# Mutations in a nanobody against a DUF4180 domain-containing protein

The target is a DUF4180 domain-containing protein: MIIIEGKAGKSRVLQDIINNQMRNRSVVVFDSVGIRGLRVPDGVQHFMLDGASVEEVVEEFMNNAFQFYEIDWIVFSVNADIMSFDLGIFKNLDRRYNHNFIITVQNNALDEVNVYYA

The starting binder is a nanobody, numbered sequentially like the target: QVQLVESGGALVQPGGSLRLSCAASGFTGIDLSNRWYRQAPGKEREWVATIRSANGNIAYEDSVKGRFTISRDDARNTVYLQMNSLKPEDTAVYYCAKLEFSVSQGTASHSWGQGTQVTVSS

Modelled complex:
């Protein structure tokens, strides 16, 4: 999975990836942060989490993944600090989508956005 | 909008049994799993059990395994929670819920029922 972590600027990095690298791809974004002004190209669906937890959405998506089998990429925007959040909840989903999986997560120790494979 | 109505909550003695029902009406999105949650006074709402709509797969929270059974009647759009060997710590308001991914609203949220009170007391 691709991790986008930092204190600020994660949403801009995510928006650039979606706009420039995911045209003509089927993408689902589950957003627990409330990314302001996220513009989704054709084939991208954006779901704001409204009272549902990231963990519940991951479980539900895994349990009903056959309804989403045409999805090329999954993105989760996590409203939690990396030091307090178990990224392991994404392990099975990441493997199921052949590592076409992006997480944004808070890291208050980083002044710059860090992007890496995990 | 999915509407959910719980019933079957009561006062029972420890070791007793209850069957909760959750009747669903209206479908406005992707048909997703049905879930039971509970909330004891002064505590956070906690997950209890799930039954998937697509293949009927079932999961339980560890403290209720072997005592509670979730089931579904598709003809009546009703989900049940059979609760056996009830303990005082099972005292809570029980909610059924359905997680919805609404394409038209762009949201992932729960549809909740109003809840049904279960009290286990000697």
């Amino acid at each position: 999975m691709i991790i986008i972590e930092g204190k600020a600027g994660k949403s801009r990095v995510l928006q650039d990836i979606i706009n420039n690298q995911m045209r003509n791809r089927s993408v689902v974004v589950f957003d627990s942060v409330g990314i302001r002004g996220l513009r989704v190209p054709d084939g991208v669906q954006h779901f704001m989490l409204d009272g549902a937890s990231v963990e519940e959405v991951v479980e539900e998506f895994m349990n009903n993944a056959f309804q989403f089998y045409e999805i090329d990429w999954i993105v989760f925007s996590v409203n939690a600090d990396i030091m307090s959040f178990d990224l392991g909840i994404f392990k099975n989903l990441d493997r199921r989508y052949n590592h076409n999986f992006i997480i944004t997560v808070q890291n208050n120790a980083l002044d710059e956005v860090n992007v890496y494979y995990a | 909008q999915v509407q959910l109505v719980e019933s079957g909550g009561a006062l029972v003695q420890p070791g007793g049994s209850l069957r909760l029902s959750c009747a669903a009406s209206g479908f406005t999105g992707i048909d997703l799993s049905n879930r039971w949650y509970r909330q004891a006074p002064g505590k956070e709402r906690e997950w209890v059990a799930t039954i998937r709509s697509a293949n009927g797969n079932i999961a339980y929270e560890d403290s209720v395994k072997g005592r509670f059974t979730i089931s579904r009647d598709d003809a009546r759009n009703t989900v049940y929670l059979q609760m056996n060997s009830l303990k005082p710590e099972d005292t809570a308001v029980y909610y059924c819920a359905k997680l919805e991914f609404s394409v038209s609203q762009g949201t992932a949220s729960h549809s909740w029922g109003q809840g049904t009170q279960v009290t286990v007391s000697s």

Every structure and binding outcome here comes from computation rather than experiment.

Design 1. The mutation is A108I, in the binder's CDR3. A108 forms backbone-to-backbone hydrogen bonds with target M48 and D50 and rests against target L49. Predicted affinity goes down, so the starting design remains the incumbent, the best design so far. The variant has no reliably modelled position on the target. Backbone pairing holds a residue close to its partner, and isoleucine may reach too far for the space available.

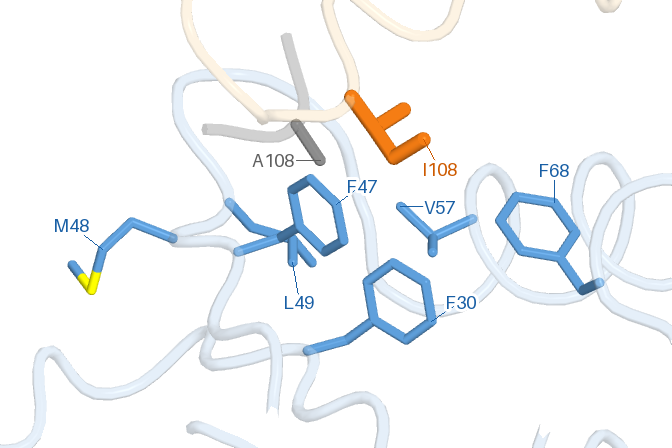
A108I is overlaid on the earlier pose, with the old side chain gray, the new one orange, and target residues including F30, F47 and L49 blue. The close-ups each come from a single predicted structure, whose polar contacts are dashed; the text goes by what most predictions agree on, which may be fewer bonds.

Design 2. G106A adds a methyl group to a CDR3 glycine whose backbone hydrogen bonds to that of target M48. Relative to the incumbent, the mutation makes the nanobody a poorer predicted binder, and it is dropped. No dependable complex emerges. Glycine allows close approaches and backbone angles that are difficult for alanine, and the loop may need that freedom to meet the target strand.

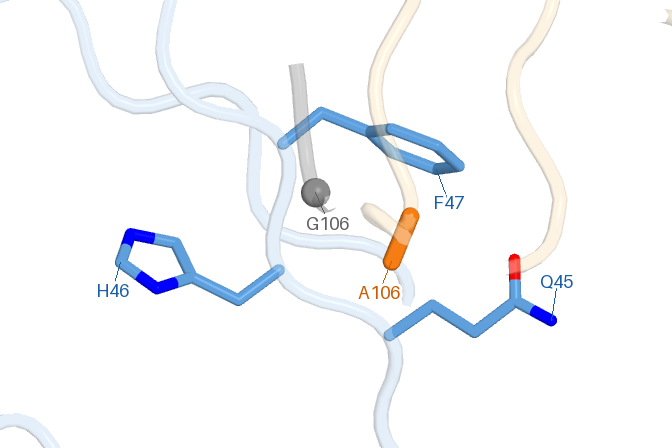
G106A is overlaid on the earlier pose beside target Q45, H46 and F47.

Design 3. R52Q replaces a CDR2 arginine that lies against N63, in a target helix. For this binder, the mutation is predicted to help binding, and the variant becomes the incumbent. Q52 keeps the contact with target N63, while binder L99 gains one with target E56. The arginine forms no salt bridge here, so a shorter, neutral side chain plausibly supplies the same packing at less cost in lost flexibility and hydration.

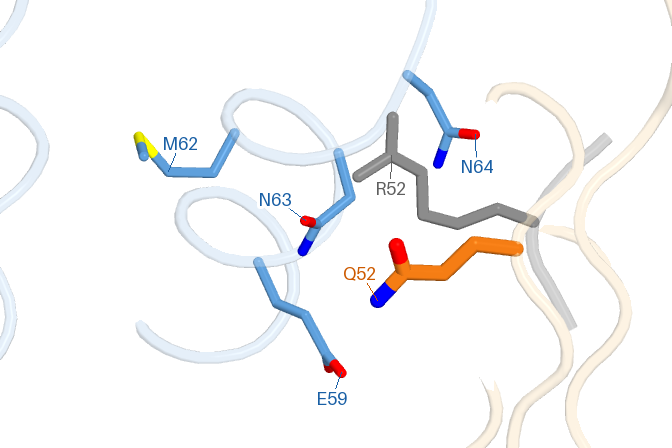
R52Q is shown with target E59, M62, N63 and N64.

Design 4. A108W puts tryptophan in place of the CDR3 alanine that touches target L49 and pairs with the backbone of target M48 and D50. All told, the variant is predicted to bind far more weakly than the incumbent, and alanine stays. Its placement on the target is uncertain. The large indole ring probably cannot fit while the two backbones remain within hydrogen-bonding distance.

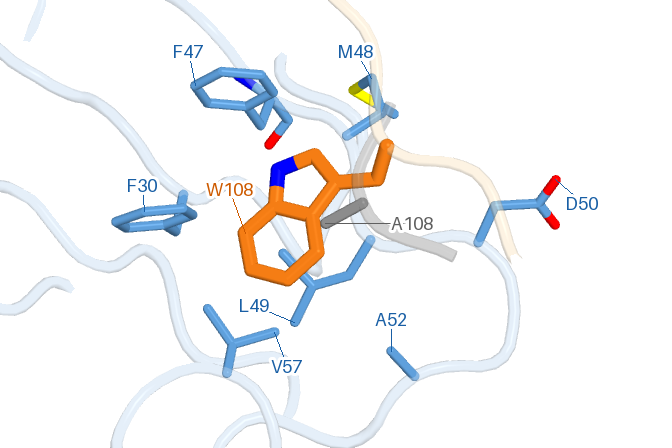
A108W is overlaid on the earlier pose near target F30, F47, L49 and A52.

Design 5. L99N changes a CDR3 leucine that sits against E56, V57 and E60 of the target helix. Given this mutation, the variant is expected to fall far short of the incumbent in binding, and it is discarded. It yields no trustworthy bound structure. Although two of these neighbors are acidic, glutamate has a hydrocarbon stem, and a nonpolar side chain likely covers those stems better than a polar amide can.

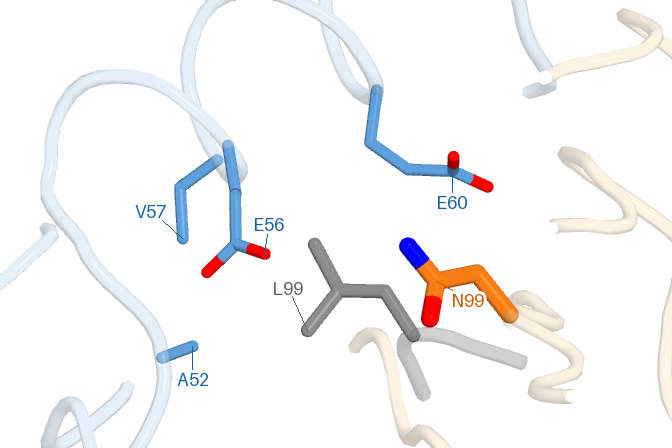
L99N is overlaid on the earlier pose with target A52, E56, V57 and E60.

Design 6. A108V adds two methyl groups to the CDR3 alanine, which contacts target L49 between its backbone bonds to target M48 and D50. The predicted effect on target engagement is an improvement, and the new incumbent carries both R52Q and A108V. V108 retains those interactions and also reaches target F30, F47 and A52. In CDR1, binder I30 now touches target Q67, and binder L32 touches target E60. Valine seems to fill a small hydrophobic pocket that alanine leaves partly empty and that isoleucine and tryptophan overfill.

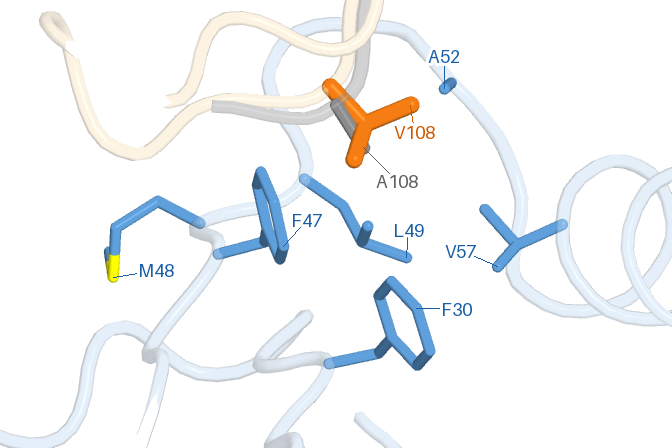
A108V is shown among target F30, F47, M48, L49, A52 and V57.

Design 7. V108T swaps a methyl for a hydroxyl on the CDR3 valine that nestles among target F30, F47, L49 and A52. Predicted affinity goes down sharply, and the incumbent stands. The variant cannot be placed with confidence. Threonine has nearly the shape of valine, which points to polarity as the cause: its hydroxyl would probably give up water without finding a hydrogen-bond partner among these side chains.

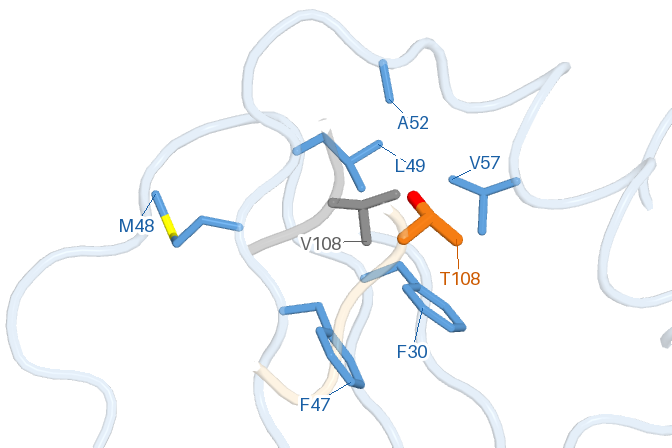
V108T is overlaid on the earlier pose near target F30, F47, L49 and A52.

Design 8. V108I extends the same valine, with its contacts to target F30, F47, L49 and A52, by one carbon. Relative to the incumbent, this makes the nanobody a much poorer predicted binder, so valine is kept. There is no reliable complex to inspect. Isoleucine is hydrophobic and beta-branched like valine, yet it ranks below both valine and alanine here, which suggests a strict size limit.

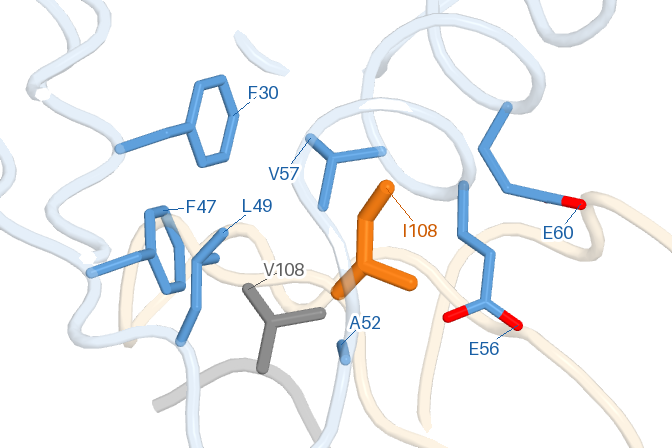
V108I is overlaid on the earlier pose near target F30, F47, A52 and V57.

Design 9. F101L replaces a CDR3 phenylalanine that, in the incumbent, contacts target F30, V57 and E60. For this binder, the mutation is predicted to hinder binding, and it is not carried forward. L101 touches target F47 and F66 instead. Binder L32 gains contacts with target A65 and F66, and binder R35 gains a salt bridge to target E56. However, binder I30 leaves target Q67, binder V108 leaves target F47, and binder S33 loses its backbone hydrogen bond to target E60. The broad aromatic ring may seat the interface in a way that the smaller leucine cannot.

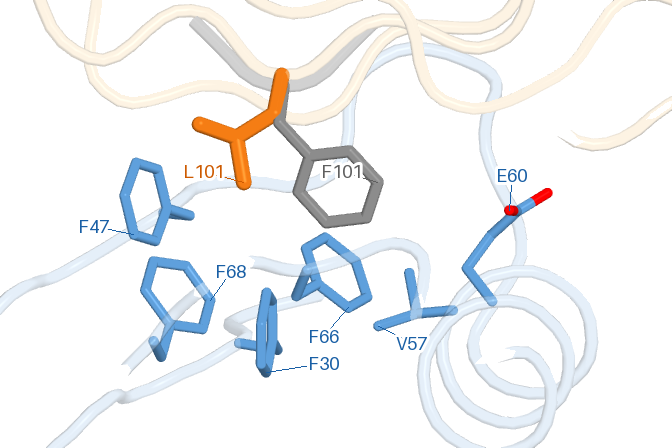
F101L is shown with target F30, F47, V57, E60, F66 and F68.

Design 10. D31I alters a CDR1 aspartate that only grazes target N64. All told, the variant is predicted to bind much more weakly, and the incumbent is unchanged. I31 makes no consistent contact with the target. Binder I30 and L99 lose their packing against target Q67 and E56, respectively, and the backbone hydrogen bond from binder S33 to target E60 disappears. The aspartate's own contact does not explain so large an effect; it may instead help to set the shape of CDR1.

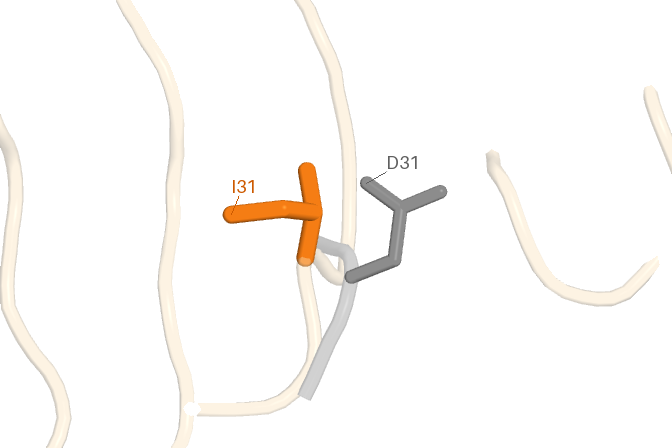
D31I is shown with the old binder overlaid on the new pose and no target residue near enough to draw.

Design 11. L99N is now made in the binder carrying V108, where the CDR3 leucine lies against target E56 and E60. Given this mutation, the variant is expected to bind far less well than the incumbent, and leucine remains. The bound arrangement is unresolved. As in design 5, lost nonpolar packing is the likely cause, and valine at binder position 108 apparently cannot make up for it.

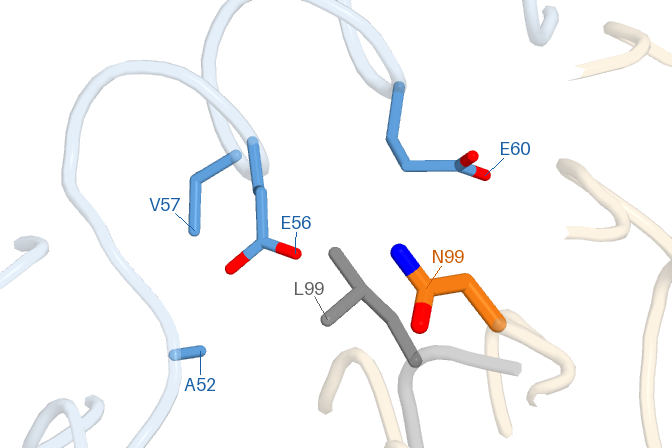
L99N is overlaid on the earlier pose beside target A52, E56, V57 and E60.

Design 12. R35N replaces the CDR1 arginine that forms salt bridges with target E59 and E60 and also leans on the latter. The predicted effect on target engagement is a large reduction, so arginine is retained. No convincing complex is obtained. Asparagine has neither the charge nor the reach of arginine, and it probably leaves this acidic face of the helix without a counter-charge.

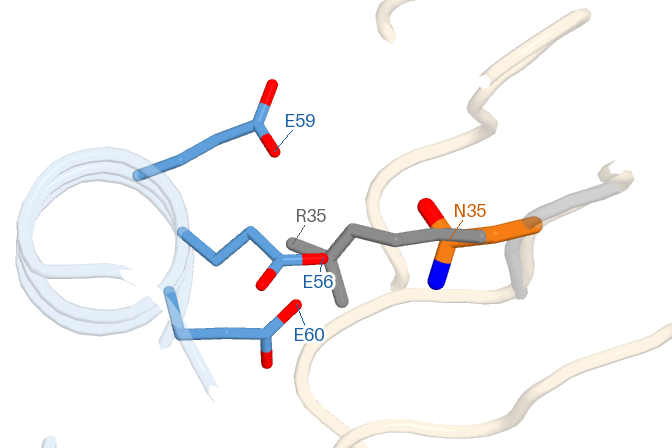
R35N is overlaid on the earlier pose with target E56, E59 and E60.

Design 13. Q52W changes the CDR2 glutamine, which by now both touches and hydrogen bonds to target N63. Predicted affinity goes up, and the variant, with W52 and V108, becomes the incumbent. W52 lies across target E59, E60 and N63 and hydrogen bonds to E60. Binder N55 and N57 gain hydrogen bonds to target N63, and binder R35 adds a salt bridge to target E56, although binder F101 loses contact with target E60. Indole likely suits this site because it offers the helix a broad, rigid face together with an NH donor for a carboxylate.

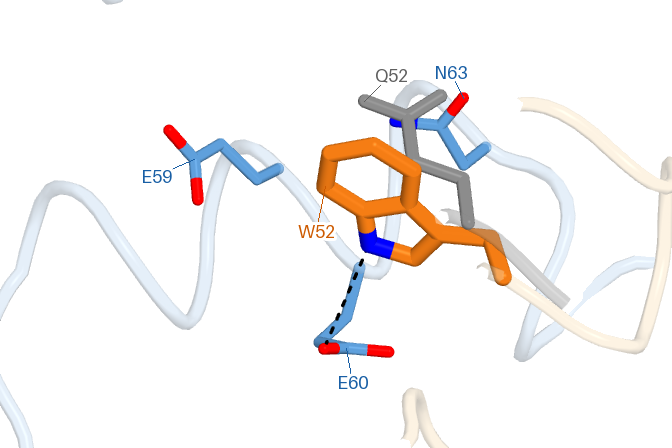
Q52W is shown with target E59, E60 and N63.

Design 14. H110K replaces a CDR3 histidine that touches target A52 and hydrogen bonds to target E56. Relative to the incumbent, the variant is an about equivalent predicted binder, and histidine stays. K110 forms a salt bridge with target E56, pairs backbones with target D50, and contacts target G51, A52 and E56. Binder L32 also reaches target F66. Against this, binder S33 loses its backbone bond to target E60, and binder W52 and F101 lose target E59 and F30, respectively. The gains and losses appear to cancel, so a new salt bridge is best judged together with the whole interface.

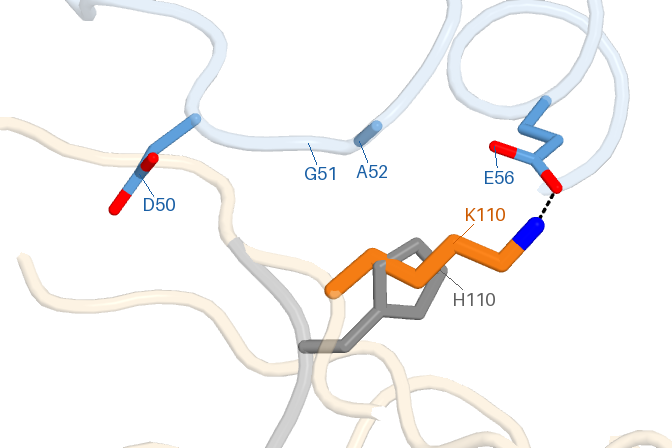
H110K is shown with target D50, G51, A52 and E56.

Design 15. L99I moves the branch point of the CDR3 side chain that rests on target E56 and E60. For this binder, the mutation is predicted to be roughly binding-neutral, and the incumbent keeps its place. I99 touches the same glutamates, while binder A54 gains contact with target F66 and binder F101 with target E60. Position 99 seems to need a nonpolar side chain of this size, with some latitude in shape.

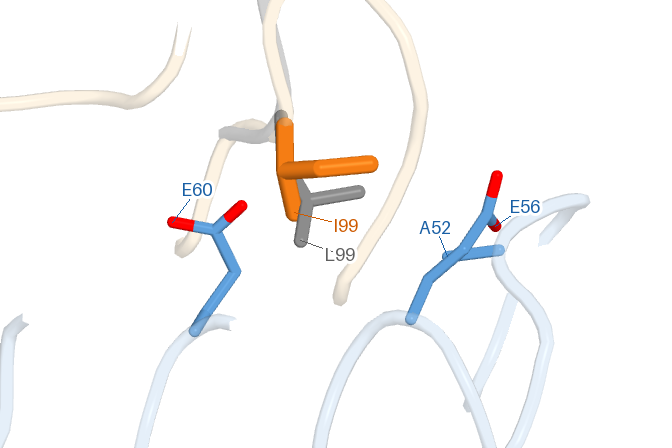
L99I is shown with target A52, E56 and E60.

Design 16. N55D converts an amide in CDR2 to a carboxylate. Binder N55 lies against target N63 and hydrogen bonds to both its backbone and its side chain. All told, the variant is predicted to bind more weakly, and it is set aside. D55 only brushes target N63, though binder A54 gains contact with target F66. The aspartate side chain cannot donate hydrogen bonds, which probably explains the loss, and its charge may also be unfavorable near an acidic helix.

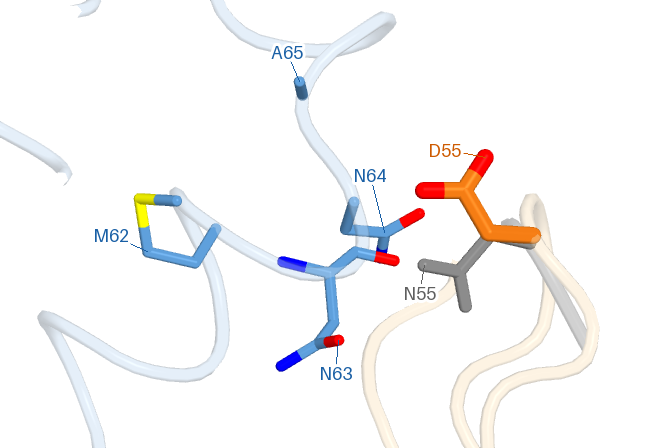
N55D is shown with target M62, N63, N64 and A65.

Design 17. V108E substitutes glutamate for the CDR3 valine that contacts target F30, F47, L49 and A52. Given this mutation, the variant is expected to trail the incumbent in binding by a wide margin, and valine is kept. Its position on the target is undetermined. Glutamate is both longer and charged, so it likely combines the size problem inferred for isoleucine with the polarity problem inferred for threonine.

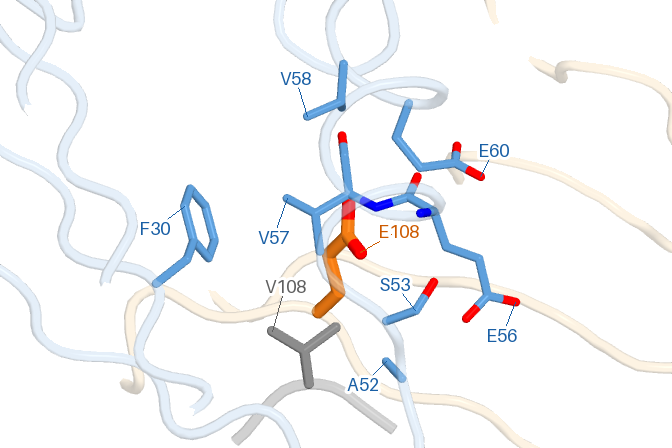
V108E is overlaid on the earlier pose near target F30, A52, E56 and V57.

Design 18. S109A removes the hydroxyl from a CDR3 serine that sits against target D50. The predicted effect on target engagement is a steep decline, and serine stays. No reliable bound structure results. That packing contact alone does not account for the size of the change. One possibility is that the hydroxyl steadies the loop next to the paired backbones.

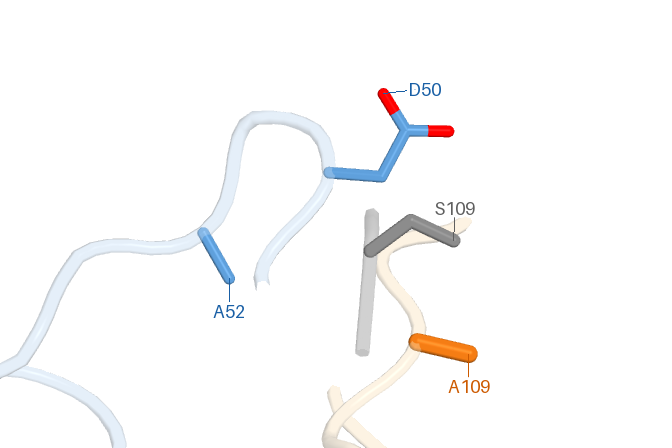
S109A is overlaid on the earlier pose beside target D50 and A52.

Design 19. L99N is made with both W52 and V108 present in the binder, whose CDR3 leucine still contacts target E56 and E60. Predicted affinity goes down greatly, and the incumbent holds. The variant has no dependable placement on the target. The same result in three backgrounds, together with the tolerance for isoleucine, supports a need for nonpolar packing at this position.

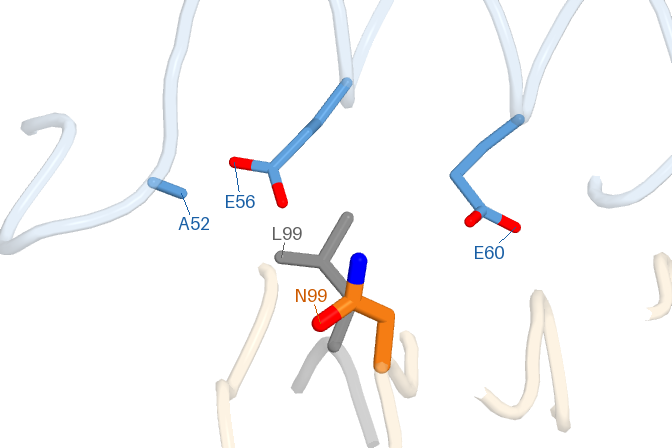
L99N is overlaid on the earlier pose with target A52, E56 and E60.

The best overall is design 13, which differs from the start by R52W and A108V. It ranks far above the start in predicted binding, and its interface is modelled with confidence.

Its sequence is: QVQLVESGGALVQPGGSLRLSCAASGFTGIDLSNRWYRQAPGKEREWVATIWSANGNIAYEDSVKGRFTISRDDARNTVYLQMNSLKPEDTAVYYCAKLEFSVSQGTVSHSWGQGTQVTVSS

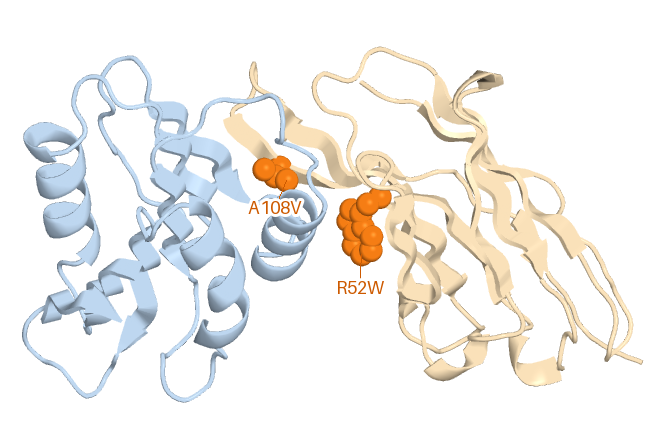
The whole final complex shows the target in pale blue and the binder in pale orange, with the side chains from R52W and A108V as orange spheres.

The predictions favor a binder that engages both the target's strand around M48 and its acidic helix. At the strand, binder G106 and V108 pair with the target backbone, and glycine is preferred to alanine at 106. Position 108 calls for a compact hydrophobic side chain against target F30, F47, L49 and A52, with valine the best of those tried. Nearby in the binder, phenylalanine is preferred to leucine at 101, and serine is strongly preferred to alanine at 109.

Along the helix, the predictions favor a long, positive side chain at binder position 35, facing target E56, E59 and E60, and leucine or isoleucine at binder position 99. Binder S33 and Y37 add hydrogen bonds to target E60 and E56, though neither is varied here, and histidine or lysine at binder position 110 can partner target E56. Around target N63, the favored binder residues are a broad aromatic donor, W52, and a neutral amide, N55. The binder mutations to avoid are those that make position 108 polar or larger than valine, make 99 polar, shorten and neutralize R35, put an acid at 55, or replace D31 with isoleucine, even though that aspartate scarcely meets the target.